The binder covers a largely helical surface of large ribosomal subunit protein bL9 from Candidatus Pelagibacteraceae, where basic and acidic side chains lie beside a patch of leucines and aromatic rings. The binder is an antibody Fv, numbered sequentially along each chain. All structures and binding outcomes here are model predictions, and experiments might show otherwise.

Target sequence: MKVILLENIKKLGNVGQKVTVKDGFGRNYLIKKGKALLTTKENIAHYENRKKEIIKKNETEKNNALQVAEKLKGLKLNIKKEIMENGNLYGSVTIKEICSELQTSSNIEIKPEQIELNTNIKAKGEFKFKINLHANVQSEVLIEVSSKD

Starting design: VH: DVQLQESGPSLVKPSQTLSLTCSVTGDLVKDGTWSWIRKFPGNRLEYMGYVNGRGFPNYNPSLKSRISITRDTSKNQYYLDLNSVTTEDTATYYCANYDLEYWGQGTLVTVSA VL: DIVLTQSPATLSVTPGNSVSLSCRASQSVRSDLHWYQQKSHESPRLLIKYASTRLSGIPSRFSGSGSGTDFTLSINSVETEDFGMYFCQQSRDFPLTFGGGTKLEIK

Backbone model:
């Protein structure tokens, strides 16, 4: 299906671009989430009537994301856990714990779906994860897991 | 979980505008696409249209000249306006999300003199 | 508009028996066909999406099959809570359309 993007989407295109996508991705993600319009004459006219507003709003959202990225720059989270004799945790560090620590220690609100954690954190040590702040804005953050004492 | 709830008048006079509100909790109107559906006496369902979080609508052509679907992202609500109603617009009106998985409870609107 | 024709209009069944409900589309909808249950004074409840994918929490006695223009909702061993209206709905073309419904009632 062909769609008009209403925001910048990584690896797909920028706001206002007409792109061809698989029907399932177009309907179940782009249109369902309000990220695109089906390419029809009526929708092309609707987009053109509001194009300056849409582009400006997308730039504002990107700039806000860049400000959050600046706050995250060089940030190292510290999570203290009970550690077993072998250095392992009794469980794992969860995405909820990471979001909670970001709010508590840095006053930065991050939703769980924004976190990219490719490693199951089950031991003390230093790990890293990524935060998706905007289509073109991603931050990498370090996390130190240490003993409570 | 997403919850939707319709509100508005239960009785509207012919030639007036039917106006309904859908209040959404558990999700953000700005991040989705939102539908209105109606069910006539005799169990016929009609998809009326949708609006996305940026205010772009798409309407059933059968209603195109009479229908308006809008939203207010600050109130987390979206709205149905159906103008020039007749007794044939008597139906139960539902709000729902885009893929019609989450529905409001429905509100019966009677159009009568 | 894509017309969905459901048959039969009414289906009377003794609890414990199995039934099949038919939905036929006026043109191919591929697998973009969904099934809903609506009981008296309730909102429609999505049972099956994309012809055959049962939603979480829907009993395994419900199953869907078909593609293109011919679709079937099957209910194995009907229970008393299953009585009500059943609608098919297509999402292939706008506007979205519904079938006329099948009433499942106790025999």
């Amino acid at each position: 299906m062909k769609v008009i993007l209403l925001e910048n989407i990584k690896k797909l295109g920028n706001v206002g671009q007409k792109v061809t996508v698989k029907d399932g991705f177009g309907r179940n993600y782009l249109i369902k989430k309000g990220k695109a319009l089906l390419t029809t004459k009526e929708n092309i006219a609707h987009y053109e009537n509001r194009k300056k507003e849409i582009i400006k709003k997308n730039e504002t959202e990107k700039n806000n994301a860049l400000q959050v990225a600046e706050k995250l720059k060089g940030l190292k989270l510290n999570i203290k856990k009970e550690i077993m004799e072998n250095g392992n945790l009794y469980g794992s560090v969860t995405i909820k714990e990471i979001c909670s620590e970001l709010q508590t220690s840095s006053n930065i609100e991050i939703k769980p779906e924004q976190i990219e954690l490719n490693t199951n954190i089950k031991a003390k040590g230093e790990f890293k994860f990524k935060i998706n702040l905007h289509a073109n804005v991603q931050s990498e953050v370090l996390i130190e897991v240490s003993s409570k004492d | 979980d997403v919850q939707l709830q319709e509100s508005g008048p239960s009785l509207v006079k012919p030639s007036q505008t039917l106006s309904l509100t859908c209040s959404v909790t558990g999700d953000l109107v700005k991040d989705g696409t939102w539908s209105w559906i109606r069910k006539f006496p005799g169990n016929r369902l009609e998809y009326m249209g949708y609006v996305n979080g940026r205010g772009f609508p798409n309407y059933n052509p059968s209603l195109k000249s009479r229908i308006s679907i809008t939203r207010d992202t600050s109130k987390n609500q979206y709205y149905l306006d159906l103008n020039s109603v007749t007794t044939e617009d008597t139906a139960t009106y539902y709000c729902a999300n885009y893929d019609l998985e989450y529905w409001g409870q429905g509100t019966l609107v009677t159009v009568s003199a | 508009d894509i017309v969905l024709t459901q048959s039969p209009a009414t289906l009377s069944v003794t609890p414990g028996n199995s039934v099949s409900l038919s939905c036929r589309a006026s043109q191919s909808v591929r697998s973009d066909l969904h099934w809903y249950q609506q009981k008296s004074h309730e909102s429609p409840r999505l049972l099956i999406k994309y012809a055959s994918t049962r939603l979480s929490g829907i009993p395994s006695r419900f199953s869907g099959s078909g593609s293109g223009t011919d679709f079937t909702l099957s209910i194995n061993s009907v229970e008393t809570e299953d009585f009500g209206m059943y609608f098919c709905q297509q999402s292939r073309d706008f506007p979205l359309t519904f079938g006329g419904g099948t009433k499942l009632e106790i025999k």

Each variant is compared with its parent, the best design up to that point. All substitutions are in the binder, and numbered residues without a chain label belong to the target.

## Variant 1

Heavy-chain Y98R replaces a CDR-H3 tyrosine that rests against target Ile31 and Lys32. Predicted binding is weaker than that of the parent. No reliable pose emerges, but arginine plausibly suits this site poorly because it brings positive charge next to Lys32.

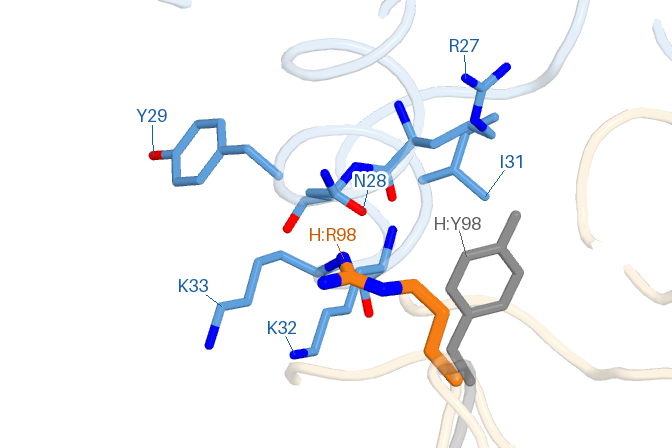
Heavy-chain Y98R is overlaid on the parent's pose near Ile31 and Lys32, with the old side chain gray, the new one orange and target residues blue. Throughout, dashed lines are the polar contacts of just the one model drawn; only those that persist from model to model count as bonds in the text.

## Variant 2

Light-chain D32E lengthens a CDR-L1 aspartate that forms a salt bridge with Arg27. Following this substitution, computed binding is reduced. The pose is uncertain; since charge is conserved, the extra length is the likely difficulty.

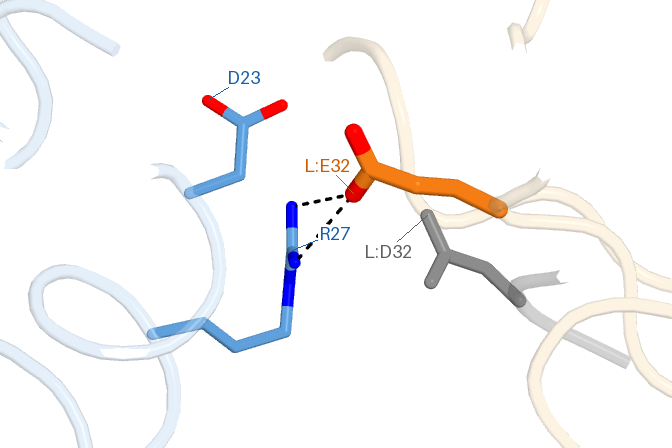
Light-chain D32E is shown with target Asp23 and Arg27.

## Variant 3

Light-chain S91K replaces a CDR-L3 serine that grazes Arg27. In this binder, the substitution reduces predicted binding. The new contacts cannot be assigned, although repulsion between the lysine and Arg27 is a reasonable inference.

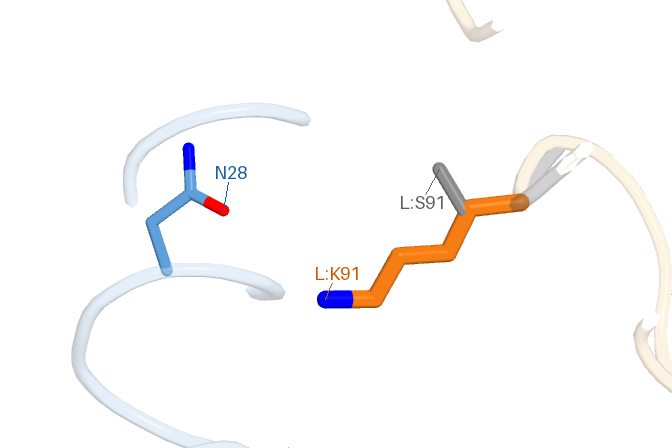
Light-chain S91K is overlaid on the parent's pose near target Asn28.

## Variant 4

Heavy-chain F56Q + light-chain Y50L alters both chains. The CDR-H2 phenylalanine lies against Leu6, Leu37, His46, Tyr47, Arg50 and Ile54, while the CDR-L2 tyrosine hydrogen-bonds to Asn28. With this pair, modelled affinity falls, and the starting design remains the parent. No dependable pose is found, and loss of either the nonpolar packing or the hydrogen bond could be responsible.

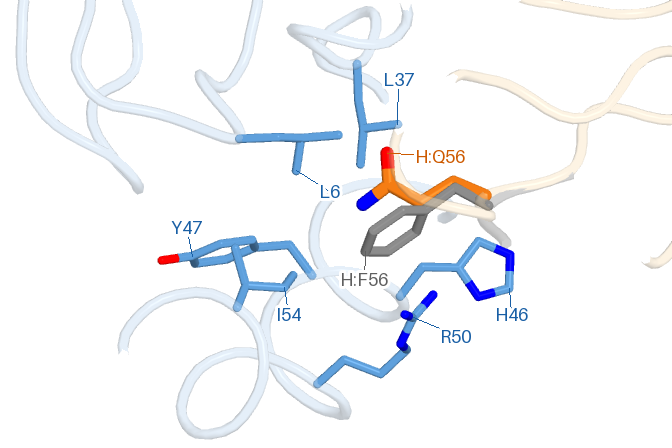
Heavy-chain F56Q is overlaid on the parent's pose among target Leu6, Leu37, His46 and Tyr47.

## Variant 5

Heavy-chain D31N + R54K changes a CDR-H1 aspartate that brushes Lys32 and Lys33, and a CDR-H2 arginine. The arginine pairs with Glu7, touches Leu6 and hydrogen-bonds to its backbone, while its own backbone bonds to Arg50. This variant is predicted to bind better and becomes the parent.

The lysine trades the hydrogen bond to Leu6 for one to the Gly34 backbone and keeps the other contacts, while the asparagine stays peripheral. Lysine may fit more easily between these target loops, but the two contributions are not separated.

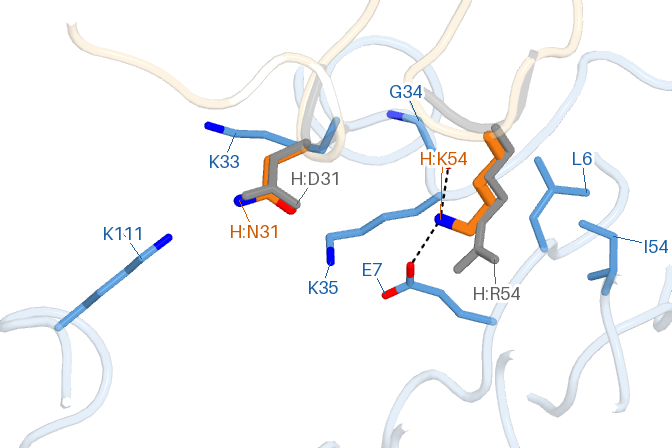
Heavy-chain D31N + R54K is shown with target Leu6, Glu7, Lys33 and Gly34.

## Variant 6

Heavy-chain K54R + Y98W reverts the lysine that engages Leu6, Glu7, Gly34 and Arg50, and enlarges the ring lying on Ile31 and Lys32. Predicted binding is far weaker than that of the parent. No pose is reliable. The reversion may forfeit the Gly34 bond and the indole may be too bulky, but neither effect is isolated.

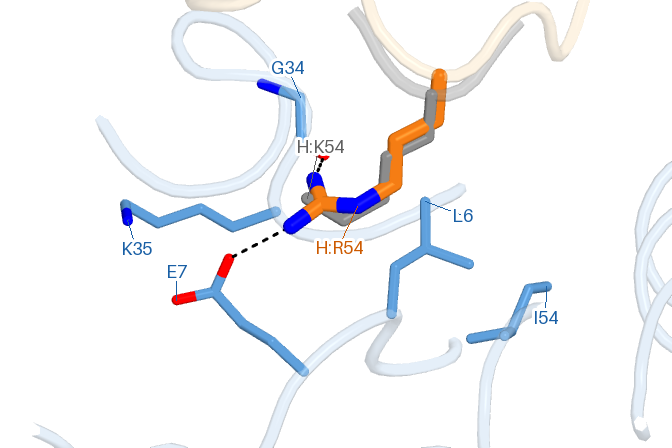
Heavy-chain K54R is shown with target Leu6, Glu7 and Gly34.

## Variant 7

Heavy-chain F56N + Y98Q puts amides in place of the rings that cover the Leu6 and Leu37 patch and the Ile31 and Lys32 site. Following these substitutions, computed binding is greatly reduced. The binder adopts a different pose, in which the asparagine has no stable contact and the glutamine hydrogen-bonds to the Asn49 backbone. This suggests that one or both rings help hold the original orientation.

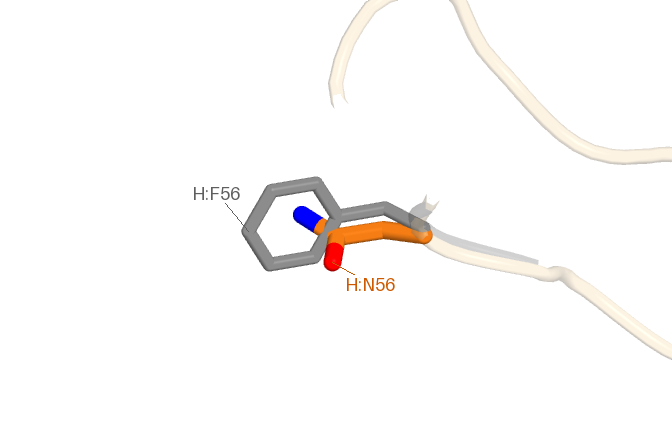
Heavy-chain F56N is shown with the parent overlaid on the new pose and no target residue close enough to draw.

## Variant 8

Heavy-chain N31Q + T33E alters CDR-H1. The asparagine only skims Lys32 and Lys33, whereas the threonine sits against Lys32 and hydrogen-bonds to the backbone of Ile31 and Lys32. In this binder, the pair sharply reduces predicted binding. The pose is unresolved. Glutamate probably cannot replace a short hydroxyl donor so near the target backbone, though the glutamine may also contribute.

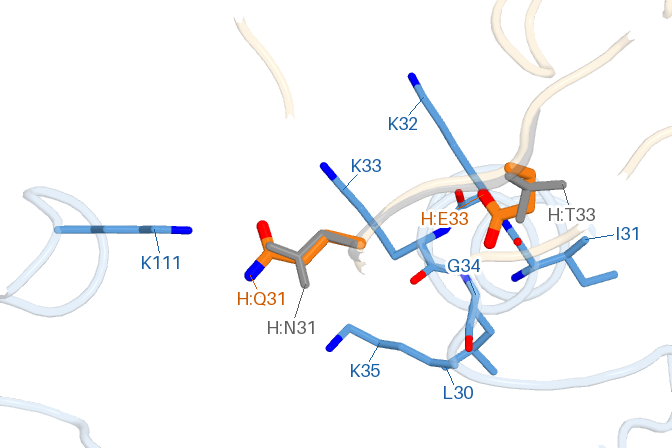
Heavy-chain N31Q + T33E is overlaid on the parent's pose beside target Ile31, Lys32 and Lys33.

## Variant 9

Heavy-chain G32E + F56Y replaces a CDR-H1 glycine lightly contacting Lys32, Lys33 and Gly34, and adds a hydroxyl to the ring on the Leu6 and Leu37 patch. With both changes, modelled affinity falls steeply. No trustworthy pose is available to show whether the cause is crowding at the former glycine, burial of the hydroxyl or something else.

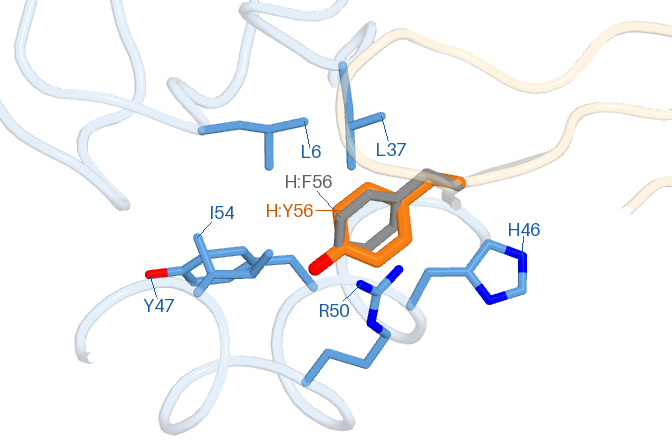
Heavy-chain F56Y is overlaid on the parent's pose among target Leu6, Leu37, His46 and Tyr47.

## Variant 10

Heavy-chain G32K + T33E replaces the same glycine near Lys33 and the threonine bonded to the Ile31 and Lys32 backbone. The variant is expected to bind much worse. Its contacts are undetermined, but two long, charged side chains could prevent CDR-H1 from approaching the target backbone closely.

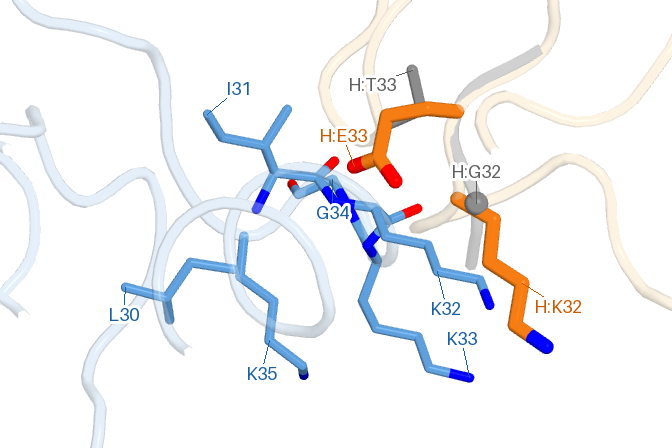
Heavy-chain G32K + T33E is overlaid on the parent's pose beside target Ile31, Lys32, Lys33 and Gly34.

## Variant 11

Heavy-chain N52D + light-chain R92E introduces two acids. The CDR-H2 asparagine rests on Gly34. The CDR-L3 arginine forms a salt bridge with Asp23 and bonds through its backbone to Arg27, whose like charge is close by. Predicted binding is far weaker than that of the parent. No pose is secure; repulsion from Asp23 and a poorly solvated carboxylate against Gly34 are both plausible costs.

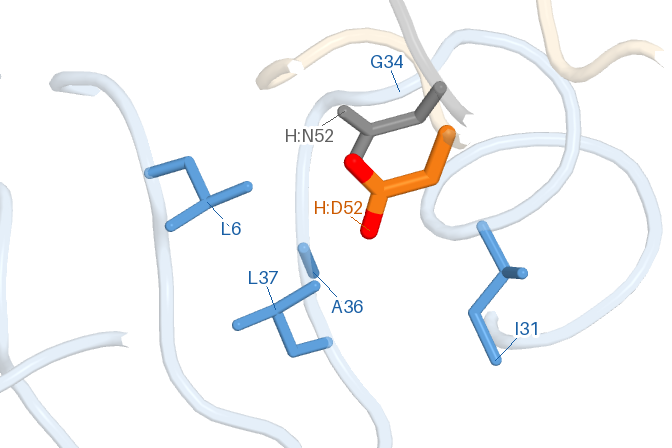
Heavy-chain N52D is overlaid on the parent's pose near target Ile31, Gly34 and Leu37.

## Variant 12

Heavy-chain F56L changes only the phenylalanine that meets Leu6, Leu37, His46, Tyr47, Arg50 and Ile54. Following this substitution, computed binding is greatly reduced. Although no firm pose results, the outcome suggests that hydrophobicity alone is insufficient and that the patch favors a broad, flat ring.

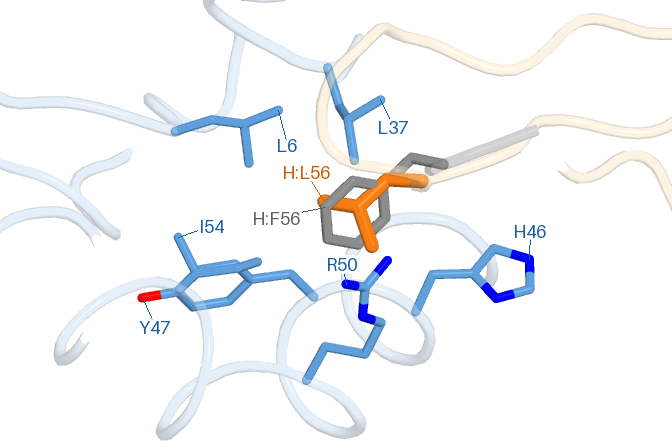
Heavy-chain F56L is shown with target Leu6, Leu37, His46, Tyr47, Arg50 and Ile54.

## Variant 13

Heavy-chain G55Q gives a side chain to a CDR-H2 glycine in marginal contact with Arg50. In this binder, the substitution boosts predicted binding and is carried forward. The glutamine backbone hydrogen-bonds to Arg50, and heavy-chain framework Arg71 is no longer close to that like charge. The benefit may therefore come from a local rearrangement rather than from the side-chain amide.

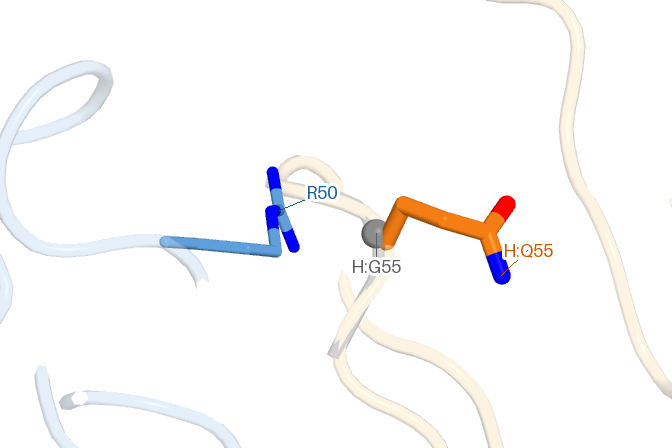
Heavy-chain G55Q is shown with target Arg50.

## Variant 14

Light-chain S91I + L96Y changes the CDR-L3 serine that grazes Arg27 and a leucine in the same loop with no persistent target contact. With this pair, modelled affinity rises, and the variant becomes the parent.

The isoleucine packs against Arg27 and hydrogen-bonds to it through its own backbone, while the tyrosine just reaches Leu38. Light-chain Asp32 also comes near the like-charged Asp23. An uncharged, nonpolar side chain may suit the stem of Arg27 where the lysine of variant 3 does not, although the isoleucine is not tested alone.

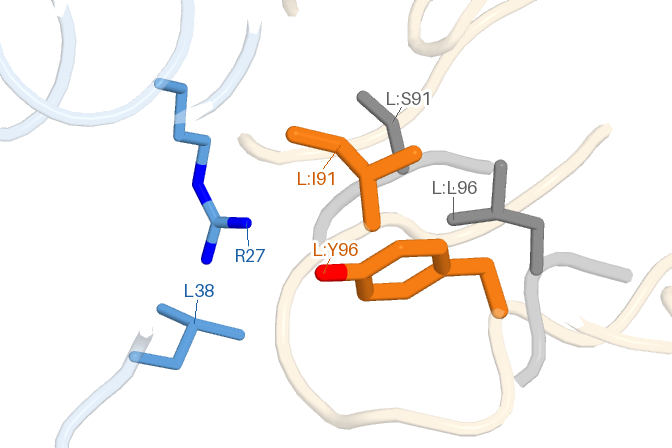
Light-chain S91I + L96Y is shown with target Arg27 and Leu38.

## Variant 15

Heavy-chain Y50Q + F56A removes two CDR-H2 rings, one at the edge of Leu38 and the other against Leu6, Leu37, His46, Tyr47 and Arg50. This variant is predicted to bind much worse. Its pose is uncertain. Alanine would leave the patch largely uncovered, in keeping with variant 12, but loss of the tyrosine may matter too.

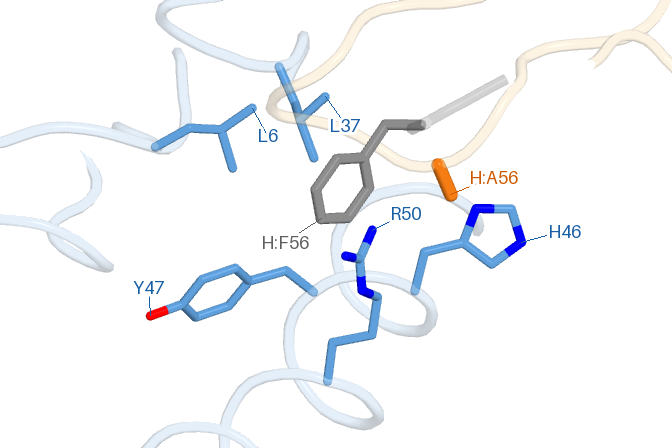
Heavy-chain F56A is overlaid on the parent's pose among target Leu6, Leu37, His46 and Tyr47.

## Variant 16

Heavy-chain Y98L + light-chain D32H replaces the tyrosine on Ile31 and Lys32 and the aspartate near Asp23. Predicted binding is weaker than that of the parent, which is retained.

The leucine still meets Ile31 and Lys32, and the histidine hydrogen-bonds to Asp23 and lies against both Asp23 and Arg27. However, light-chain Ile91 loses its packing with Arg27. Light-chain Arg92 also cedes the Asp23 salt bridge to light-chain Arg30, which approaches the like-charged Arg27. These shifts may outweigh the new contacts, or leucine may cover its site less well.

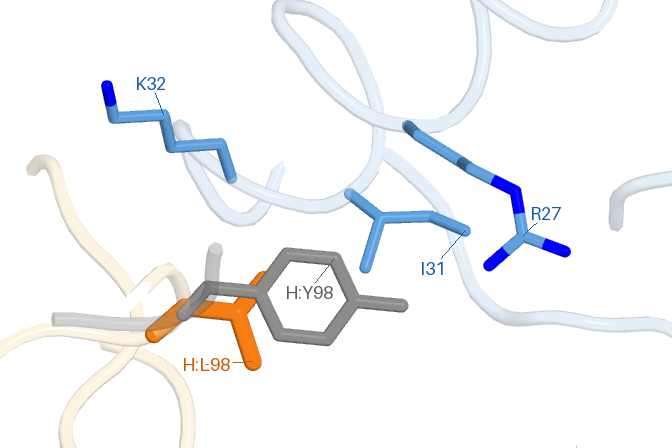
Heavy-chain Y98L is shown with target Arg27, Ile31 and Lys32.

## Final design

The best design is variant 14, carrying heavy-chain D31N + R54K + G55Q and light-chain S91I + L96Y. It is predicted to bind far better than the starting design, with moderate confidence in the modelled interface.

Final sequence: VH: DVQLQESGPSLVKPSQTLSLTCSVTGDLVKNGTWSWIRKFPGNRLEYMGYVNGKQFPNYNPSLKSRISITRDTSKNQYYLDLNSVTTEDTATYYCANYDLEYWGQGTLVTVSA VL: DIVLTQSPATLSVTPGNSVSLSCRASQSVRSDLHWYQQKSHESPRLLIKYASTRLSGIPSRFSGSGSGTDFTLSINSVETEDFGMYFCQQIRDFPYTFGGGTKLEIK

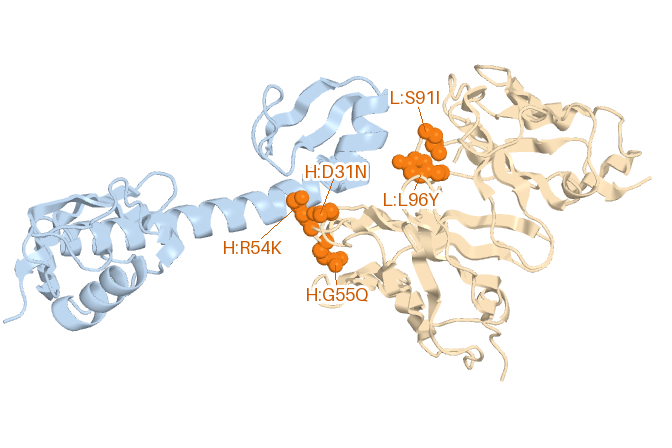
The whole final complex is shown with the target pale blue, the binder pale orange and side chains that differ from the start as orange spheres.

## What the predictions favor

The clearest preference is for phenylalanine at heavy-chain position 56, on the patch around Leu6, Leu37 and Tyr47. Nearby, the favored design has heavy-chain Lys54 paired with Glu7, heavy-chain Asn52 on Gly34, heavy-chain Asn58 bonded to Asn43, and glutamine at heavy-chain position 55. Around Ile31 and Lys32, it uses a small hydrogen-bond donor, a ring and an acid: heavy-chain Thr33, heavy-chain Tyr98 and heavy-chain Asp99. Nonpolar light-chain Ile91 meets Arg27, basic light-chain Arg92 pairs with Asp23, and light-chain Tyr50 hydrogen-bonds to Asn28.

In single substitutions, the predictions disfavor leucine at heavy-chain position 56, positive charge at heavy-chain position 98 or light-chain position 91, and a longer acid at light-chain position 32. Paired substitutions argue less directly against long, charged residues at heavy-chain positions 32 and 33, and against acids at heavy-chain position 52 and light-chain position 92.